Fitting a minibinder to a strand edge and a hydrophobic patch

An exposed strand edge needs hydrogen-bond partners in the right register, while a patch of oily side chains needs cover from water. This site on 2-amino-4-hydroxy-6-hydroxymethyldihydropteridine pyrophosphokinase from Flavobacteriales presents both, with charged residues close by, and one small protein has to accommodate them all. Every structure and binding effect described here is computed, and none is measured.

The target sequence: MLYNHVVLLLGTNVGDKKKNIENAHVALYSVGLLIENHTIVLENQPVEFTSENLFFNQIIEAKTSLSPIELLKKIKKIEQDMGRKYAKPLDGEIYTDRLIDIDILYYNRINYVSKDLVIPHPRAFTRKFVLDLLSML

The starting binder: DKFHIDNLSDDELKKEFQEALEEFKEITGGKGKELVKEFEEYYKLFKHNSPKLWFLLQILKSFIQ

The 65-residue binder lays a short strand along the target's N111 to V113, and the following loop meets the target's R109. Two binder helices cover the hydrophobic surface around the target's P120, F125, L131 and L134. Each candidate is compared with the parent sequence, meaning the best design so far. Replacements are always in the binder, and residues numbered above 100 are always the target's.

The first candidate makes H4→S and P51→N. H4 pairs its backbone with the target's N111, while P51, in the third helix, only grazes the target's H5 and Y106. The pair is predicted to boost binding and becomes the parent sequence. S4 keeps the backbone bond, and N51 rests against both of those target rings and hydrogen-bonds to R109. Asparagine's amide offers polar contacts that proline cannot, which may explain the gain, though serine could share the credit.

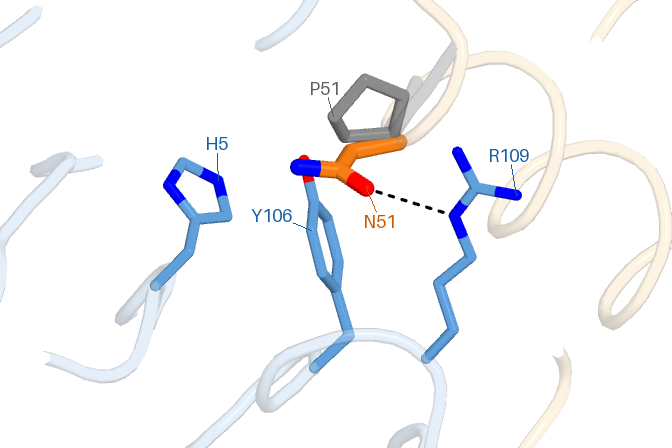
P51→N beside the target's H5, Y106 and R109, with the old side chain in gray, the new one in orange and target residues in blue. Each close-up shows one of several predicted models, with close polar atoms joined by dashes; the description keeps to bonds found in a majority of the models.

Next come K2→Y in the strand and L8→Q in the loop. Both old residues bond through their backbones, K2 to the target's V113 and L8 to R109. Computed binding goes up, and both replacements carry forward. The backbone bonds persist, Y2 lays its ring against N111, and the binder's S4 gains a hydrogen bond to that same residue. The extra contact could help, as could a polar side chain in the loop.

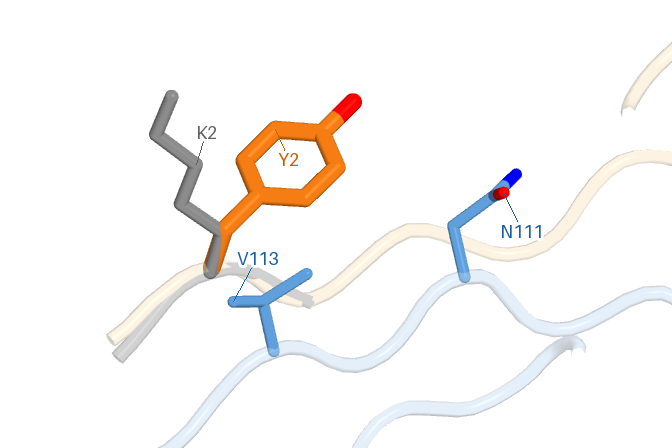
K2→Y with the target's N111 and V113.

L45→K, Q58→E and I59→G change the helices. L45 lightly brushes the target's S135, Q58 sits against P120, and I59 against L131. This candidate outperforms in silico and becomes the parent sequence. E58 adds a hydrogen bond to the target's N111, while K45 and G59 make little contact. Elsewhere, the binder's D6 forms a salt bridge with R109 and F63 reaches F125, although the hydrogen bonds just gained by S4 and N51 disappear. A small resettling of the interface may be responsible, and no single replacement can be credited.

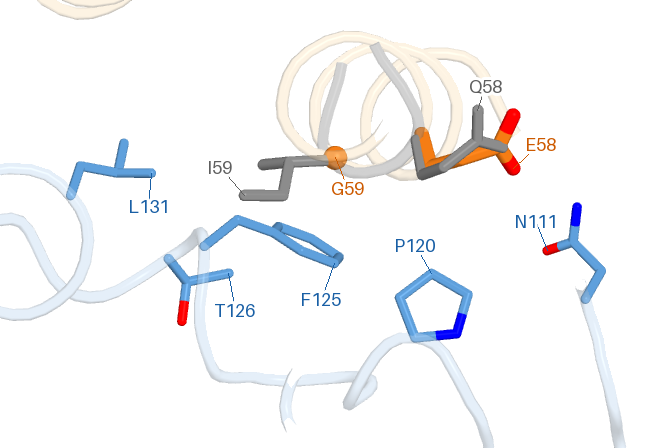
Q58→E and I59→G with the target's N111, P120, F125 and L131.

Another candidate pairs Y2→K with N7→Y. Y2 leans on the target's N111 and V113, and N7 is at the fringe of R109. Predicted binding is about the same, so the parent sequence stays. K2 loses the ring's packing but retains the backbone bond, and Y7 remains peripheral. The tyrosine at position 2 appears dispensable.

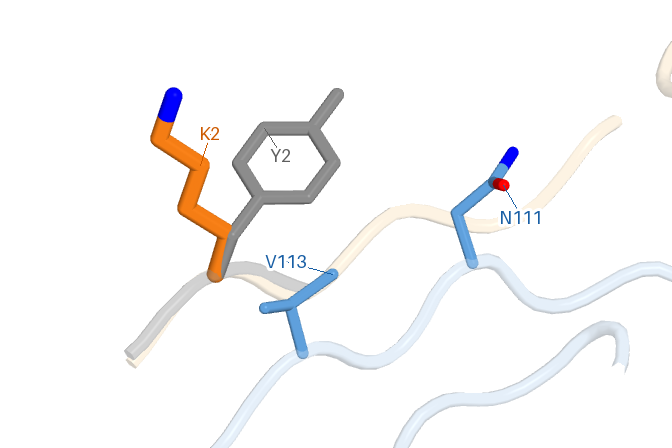
Y2→K next to the target's N111 and V113.

N7→Y now appears with Q8→L, replacing the marginal asparagine and the glutamine whose backbone bonds to the target's R109. The combination is predicted to weaken binding and is dropped. L8 keeps that bond, but the binder's Y2, D6 and F63 each lose some packing. Since Y7 was tolerated in the previous candidate, suspicion falls on leucine, perhaps because this loop favors a polar side chain.

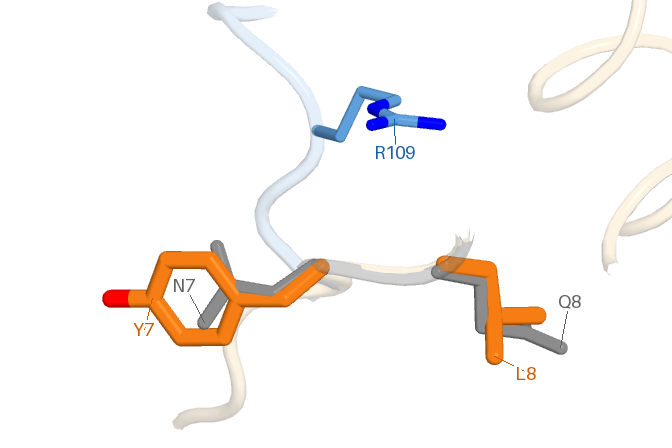
Q8→L and N7→Y near the target's R109.

Y2→K is then combined with I5→V. The tyrosine covers the target's N111 and V113, whereas I5 just skims R109 and I110. Computed binding holds roughly steady, and neither replacement is kept. K2 again preserves the strand pairing, and V5 is as loosely engaged as isoleucine. Losing a methyl group probably matters little where contact is so light.

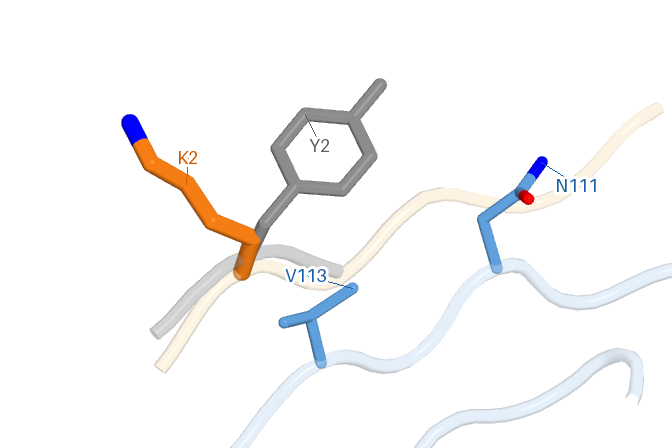
Y2→K alongside the target's N111 and V113.

With K45→Q and S62→I, the changes fall on a lysine scarcely touching the target's S135 and a serine resting on F125. The prediction comes out about level, leaving the parent sequence in place. Q45 hydrogen-bonds to S135 and I62 contacts F125, but the binder's F63 loses its hold on that ring. The new contacts may simply offset the lost one.

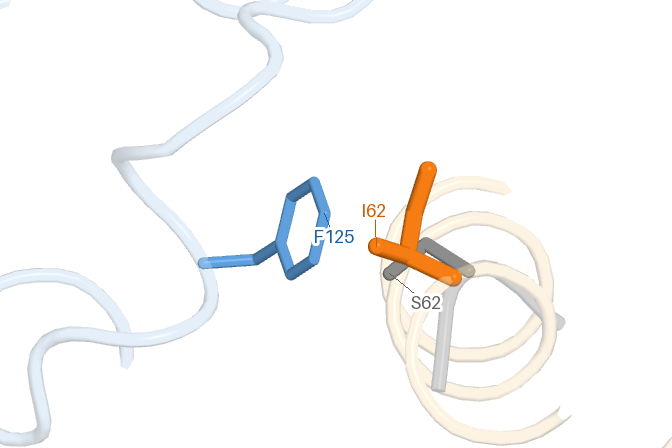
S62→I beside the target's F125.

D1→Q joins N7→Y and Q8→L. D1 lies against the target's S114, N7 is barely engaged, and Q8 makes its backbone bond to R109. This candidate underperforms in silico and is discarded. Q1 finds no stable partner, while the loop replacements touch R109 much as before. Losing the terminal contact may contribute, but this is the second predicted setback involving L8, which adds to the case for glutamine.

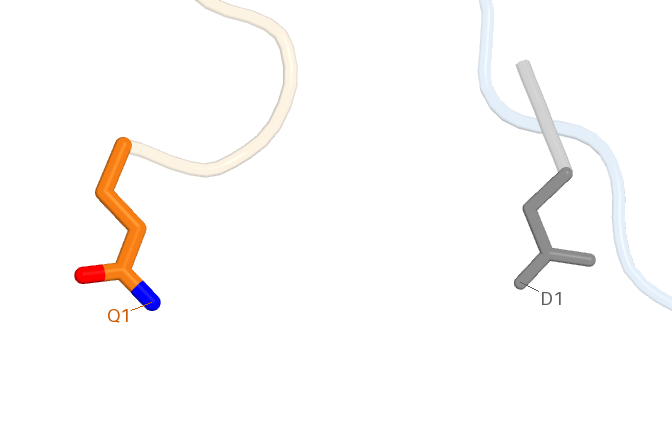
D1→Q, with the old binder laid onto the new pose and no target residue near enough to draw.

I5→M and E38→L replace a strand residue that skims the target's R109 and I110 and a helix residue with no steady contact in the parent sequence. Predicted binding changes little, and the candidate is set aside. M5 reaches I110 and L38 reaches L131, both sensible hydrophobic pairings. However, the binder's L56 leaves L131 and S62 leaves F125, so coverage seems to be redistributed more than increased.

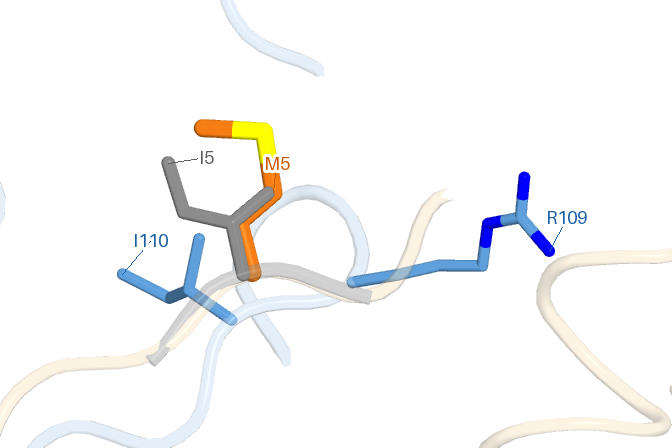
I5→M with the target's R109 and I110.

Three neighbors change together in S4→T, I5→M and D6→L. S4 pairs with the target's N111 and I5 makes only glancing contact, while D6 holds R109 through a backbone bond, packing and a salt bridge. Computed binding goes down sharply, and the parent sequence stands. T4 keeps its pairing and M5 again meets I110, but L6 loses all three interactions. Leucine cannot balance arginine's positive charge, making it the likeliest cause, although threonine's effect is not separated out.

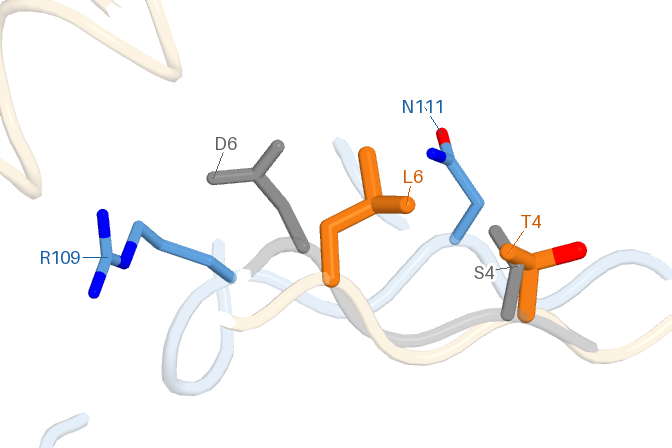
S4→T and D6→L near the target's R109 and N111.

In the third helix, N51→S shortens a residue lying on the target's Y106, and G59→I restores a side chain where glycine hardly reaches F125. The result is close to a tie in the prediction, so neither is adopted. S51 makes only faint contacts, while I59 touches both F125 and L131, and the binder's S62 loses F125. Either the effects cancel or both positions are fairly permissive.

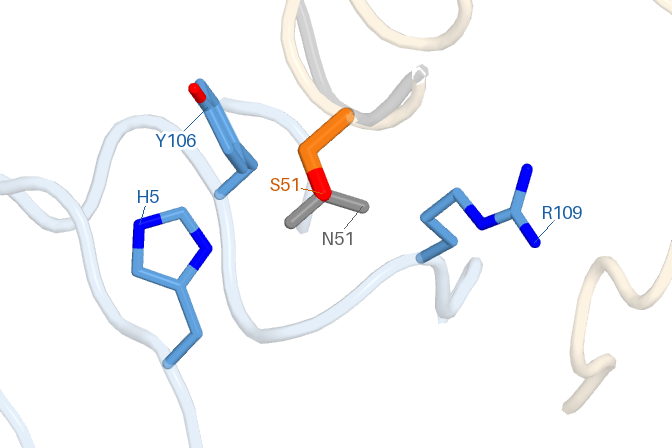
N51→S with the target's H5, Y106 and R109.

G59→I returns alongside S4→Y and K45→L. S4 is backbone-paired with the target's N111, and K45 and G59 lie at the edges of S135 and F125, respectively. The set is predicted to diminish binding and is not retained. Y4 adds packing and a hydrogen bond at N111, I59 again reaches F125 and L131, and L45 stays marginal. Meanwhile the binder's Y2 loses N111, F55 loses F125 and F63 loses T126. The bulky additions may displace existing contacts, and with I59 tolerated before, Y4 and L45 are the stronger suspects.

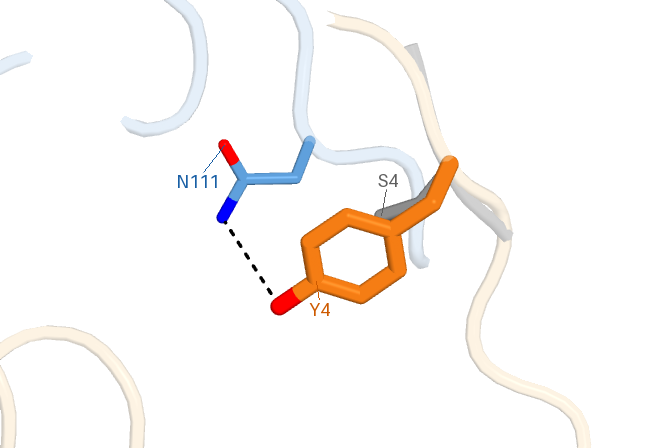
S4→Y against the target's N111.

The next candidate carries L13→A, E38→F and F55→L. L13 grazes the target's R109 and E38 has no regular partner, but F55 sits among Y106, P120, F125 and L134. Computed binding is essentially unchanged, and the parent sequence remains. A13 has no steady contact and L55 no longer reaches L134, while F38 spreads across T126, K128 and L131. The added ring may compensate for the removed one, so this does not show that leucine alone would suffice.

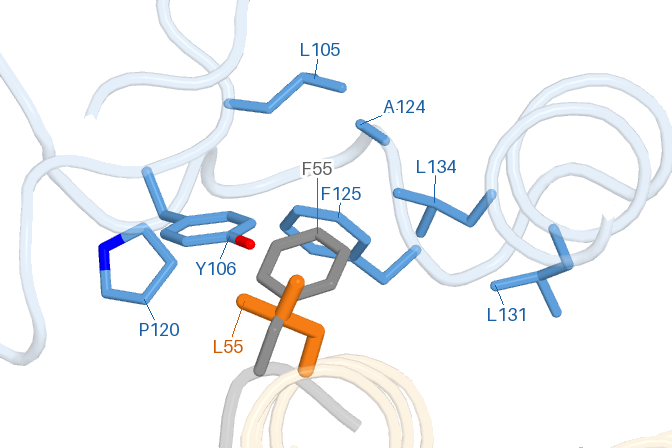
F55→L among the target's Y106, P120, F125, L131 and L134.

I5→E puts a charge at the lightly engaged position near the target's R109 and I110, and S62→Y enlarges the serine on F125. The candidate performs about as well as the parent sequence in silico and is not carried forward. E5 contacts I110 without forming a salt bridge. Y62 covers F125 and T126, but the binder's F63 again loses F125, suggesting that these neighbors compete for the same surface.

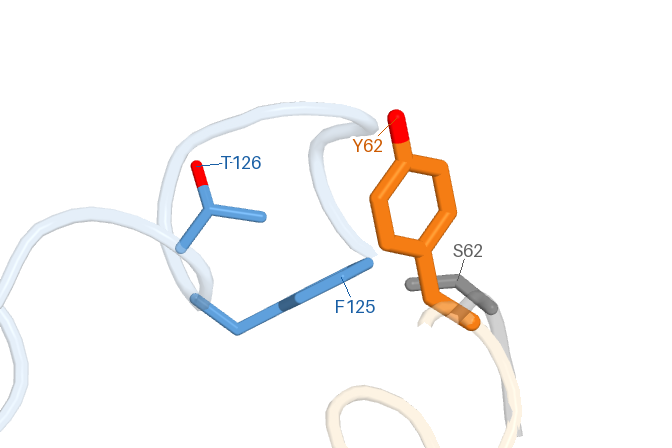
S62→Y with the target's F125 and T126.

N51→H, F55→L and F63→H all alter the third helix. N51 touches the target's Y106, F55 fills the hydrophobic patch, and F63 covers F125 and T126. This candidate comes out far behind in the prediction and is dropped. H51 extends to N108 and R109, but L55 misses L134 and the more polar H63 only brushes T126. The binder's L56 and S62 also lose their packing. Removing both phenylalanines without added bulk at position 38 plausibly leaves too little hydrophobic cover, though H51 could contribute too.

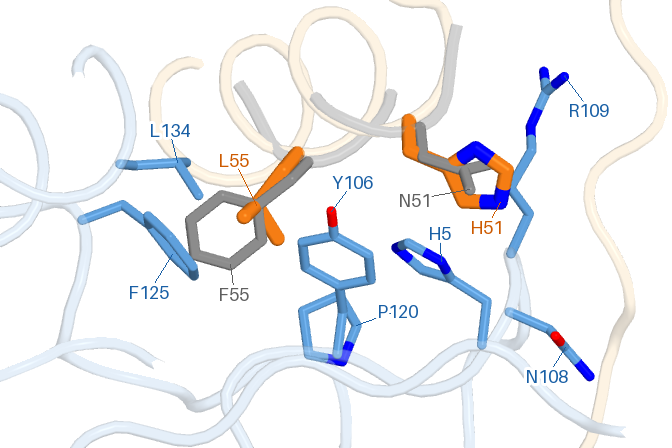
F55→L and N51→H with the target's Y106, N108, R109, P120, F125 and L134.

Y2→N, F3→L and E58→I span both parts of the interface. Y2 lies on the target's N111 and V113, F3 on I110 and Y112, and E58 touches P120 while hydrogen-bonding to N111. They are predicted to weaken binding, so the parent sequence is kept. N2 preserves the backbone pairing, L3 keeps both partners, and I58 trades the hydrogen bond for contact with F125. The binder's D6 loses its salt bridge to R109. A smaller side chain at position 3 might let the strand shift, but the three effects cannot be untangled.

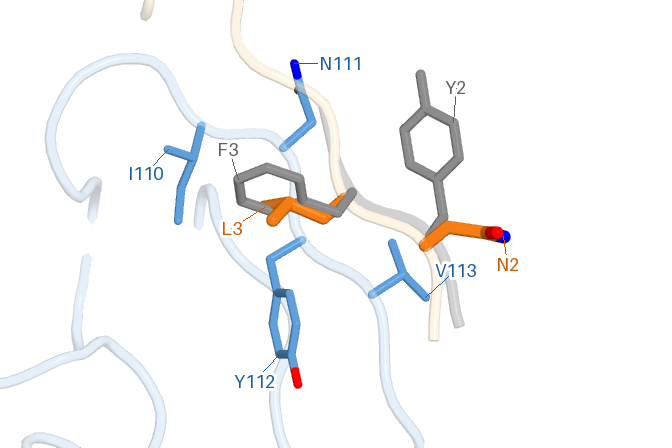
F3→L and Y2→N along the target's I110, N111, Y112 and V113.

F3→E and Q8→W replace the ring on the target's I110 and Y112 and the loop residue backbone-bonded to R109. Predicted binding falls steeply, and both are discarded. E3 touches Y112 but loses I110. W8 keeps the backbone bond, yet the binder's D6 again loses its salt bridge. A carboxylate is a poor match for a hydrophobic surface, and a large ring may disturb the loop, so either could be responsible.

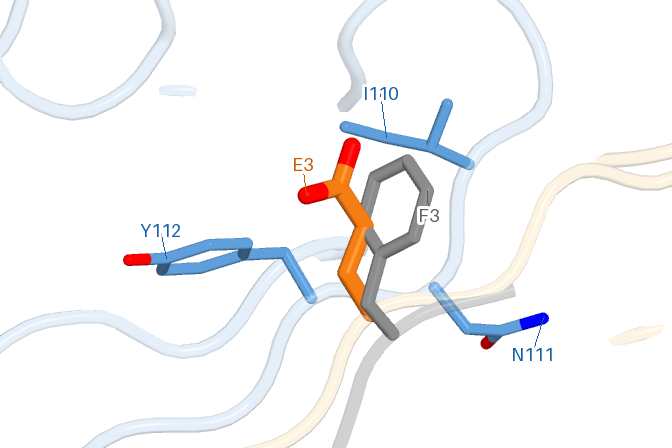
F3→E near the target's I110, N111 and Y112.

F3→Y and E58→L revisit the ring on the target's I110 and Y112 and the glutamate contacting N111 and P120. Computed binding stays about where it was, and the parent sequence is unchanged. Y3 retains both partners, while L58 gives up the hydrogen bond and touches P120 and F125. This suggests that either aromatic ring suits position 3 and that the glutamate's hydrogen bond is replaceable.

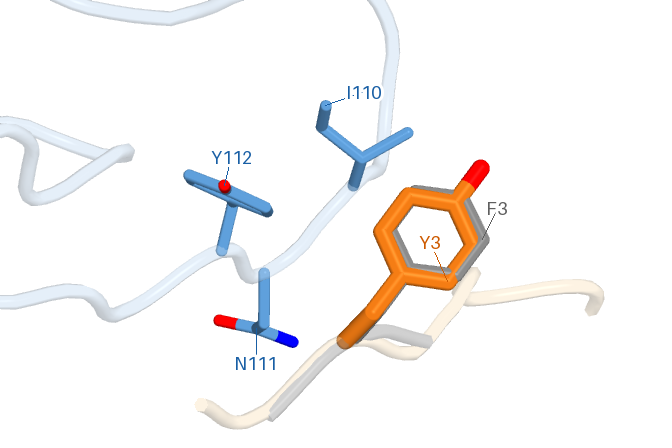
F3→Y beside the target's I110, N111 and Y112.

The best design overall is the third candidate, which carries K2→Y, H4→S, L8→Q, L45→K, P51→N, Q58→E and I59→G. It is predicted to bind far better than the starting design, and its interface is modelled with confidence.

Its sequence: DYFSIDNQSDDELKKEFQEALEEFKEITGGKGKELVKEFEEYYKKFKHNSNKLWFLLEGLKSFIQ

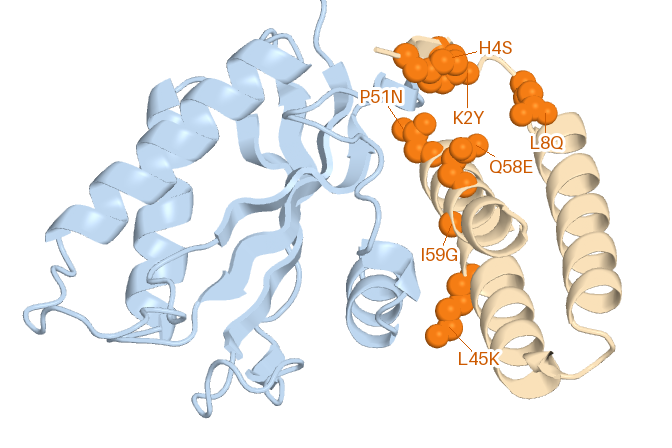
The whole final complex, with the target in pale blue, the binder in pale orange and side chains that differ from the start as orange spheres.

Along the target's strand, the predictions favor backbone pairing from binder positions 2 and 4, an aromatic ring at 3 over I110 and Y112, an aspartate at 6 facing R109, and a polar glutamine at 8. Across the hydrophobic patch, they favor keeping the binder's F55 and F63. The binder's Y42, F46, K52, W54 and L56 also carry the modelled interface, with Y42 bonding to the target's D132 and K52 to the backbone of L134 and L137, but their alternatives are untested.

Binder positions 5, 38, 59 and 62 appear more forgiving, and extra contacts there bring no clear predicted gain. Because the replacements came in groups, the cautions are inferences: avoid a hydrophobic residue at 6 or 8, a charge at 3, a bulky ring at 4, and the loss of both phenylalanines from the patch.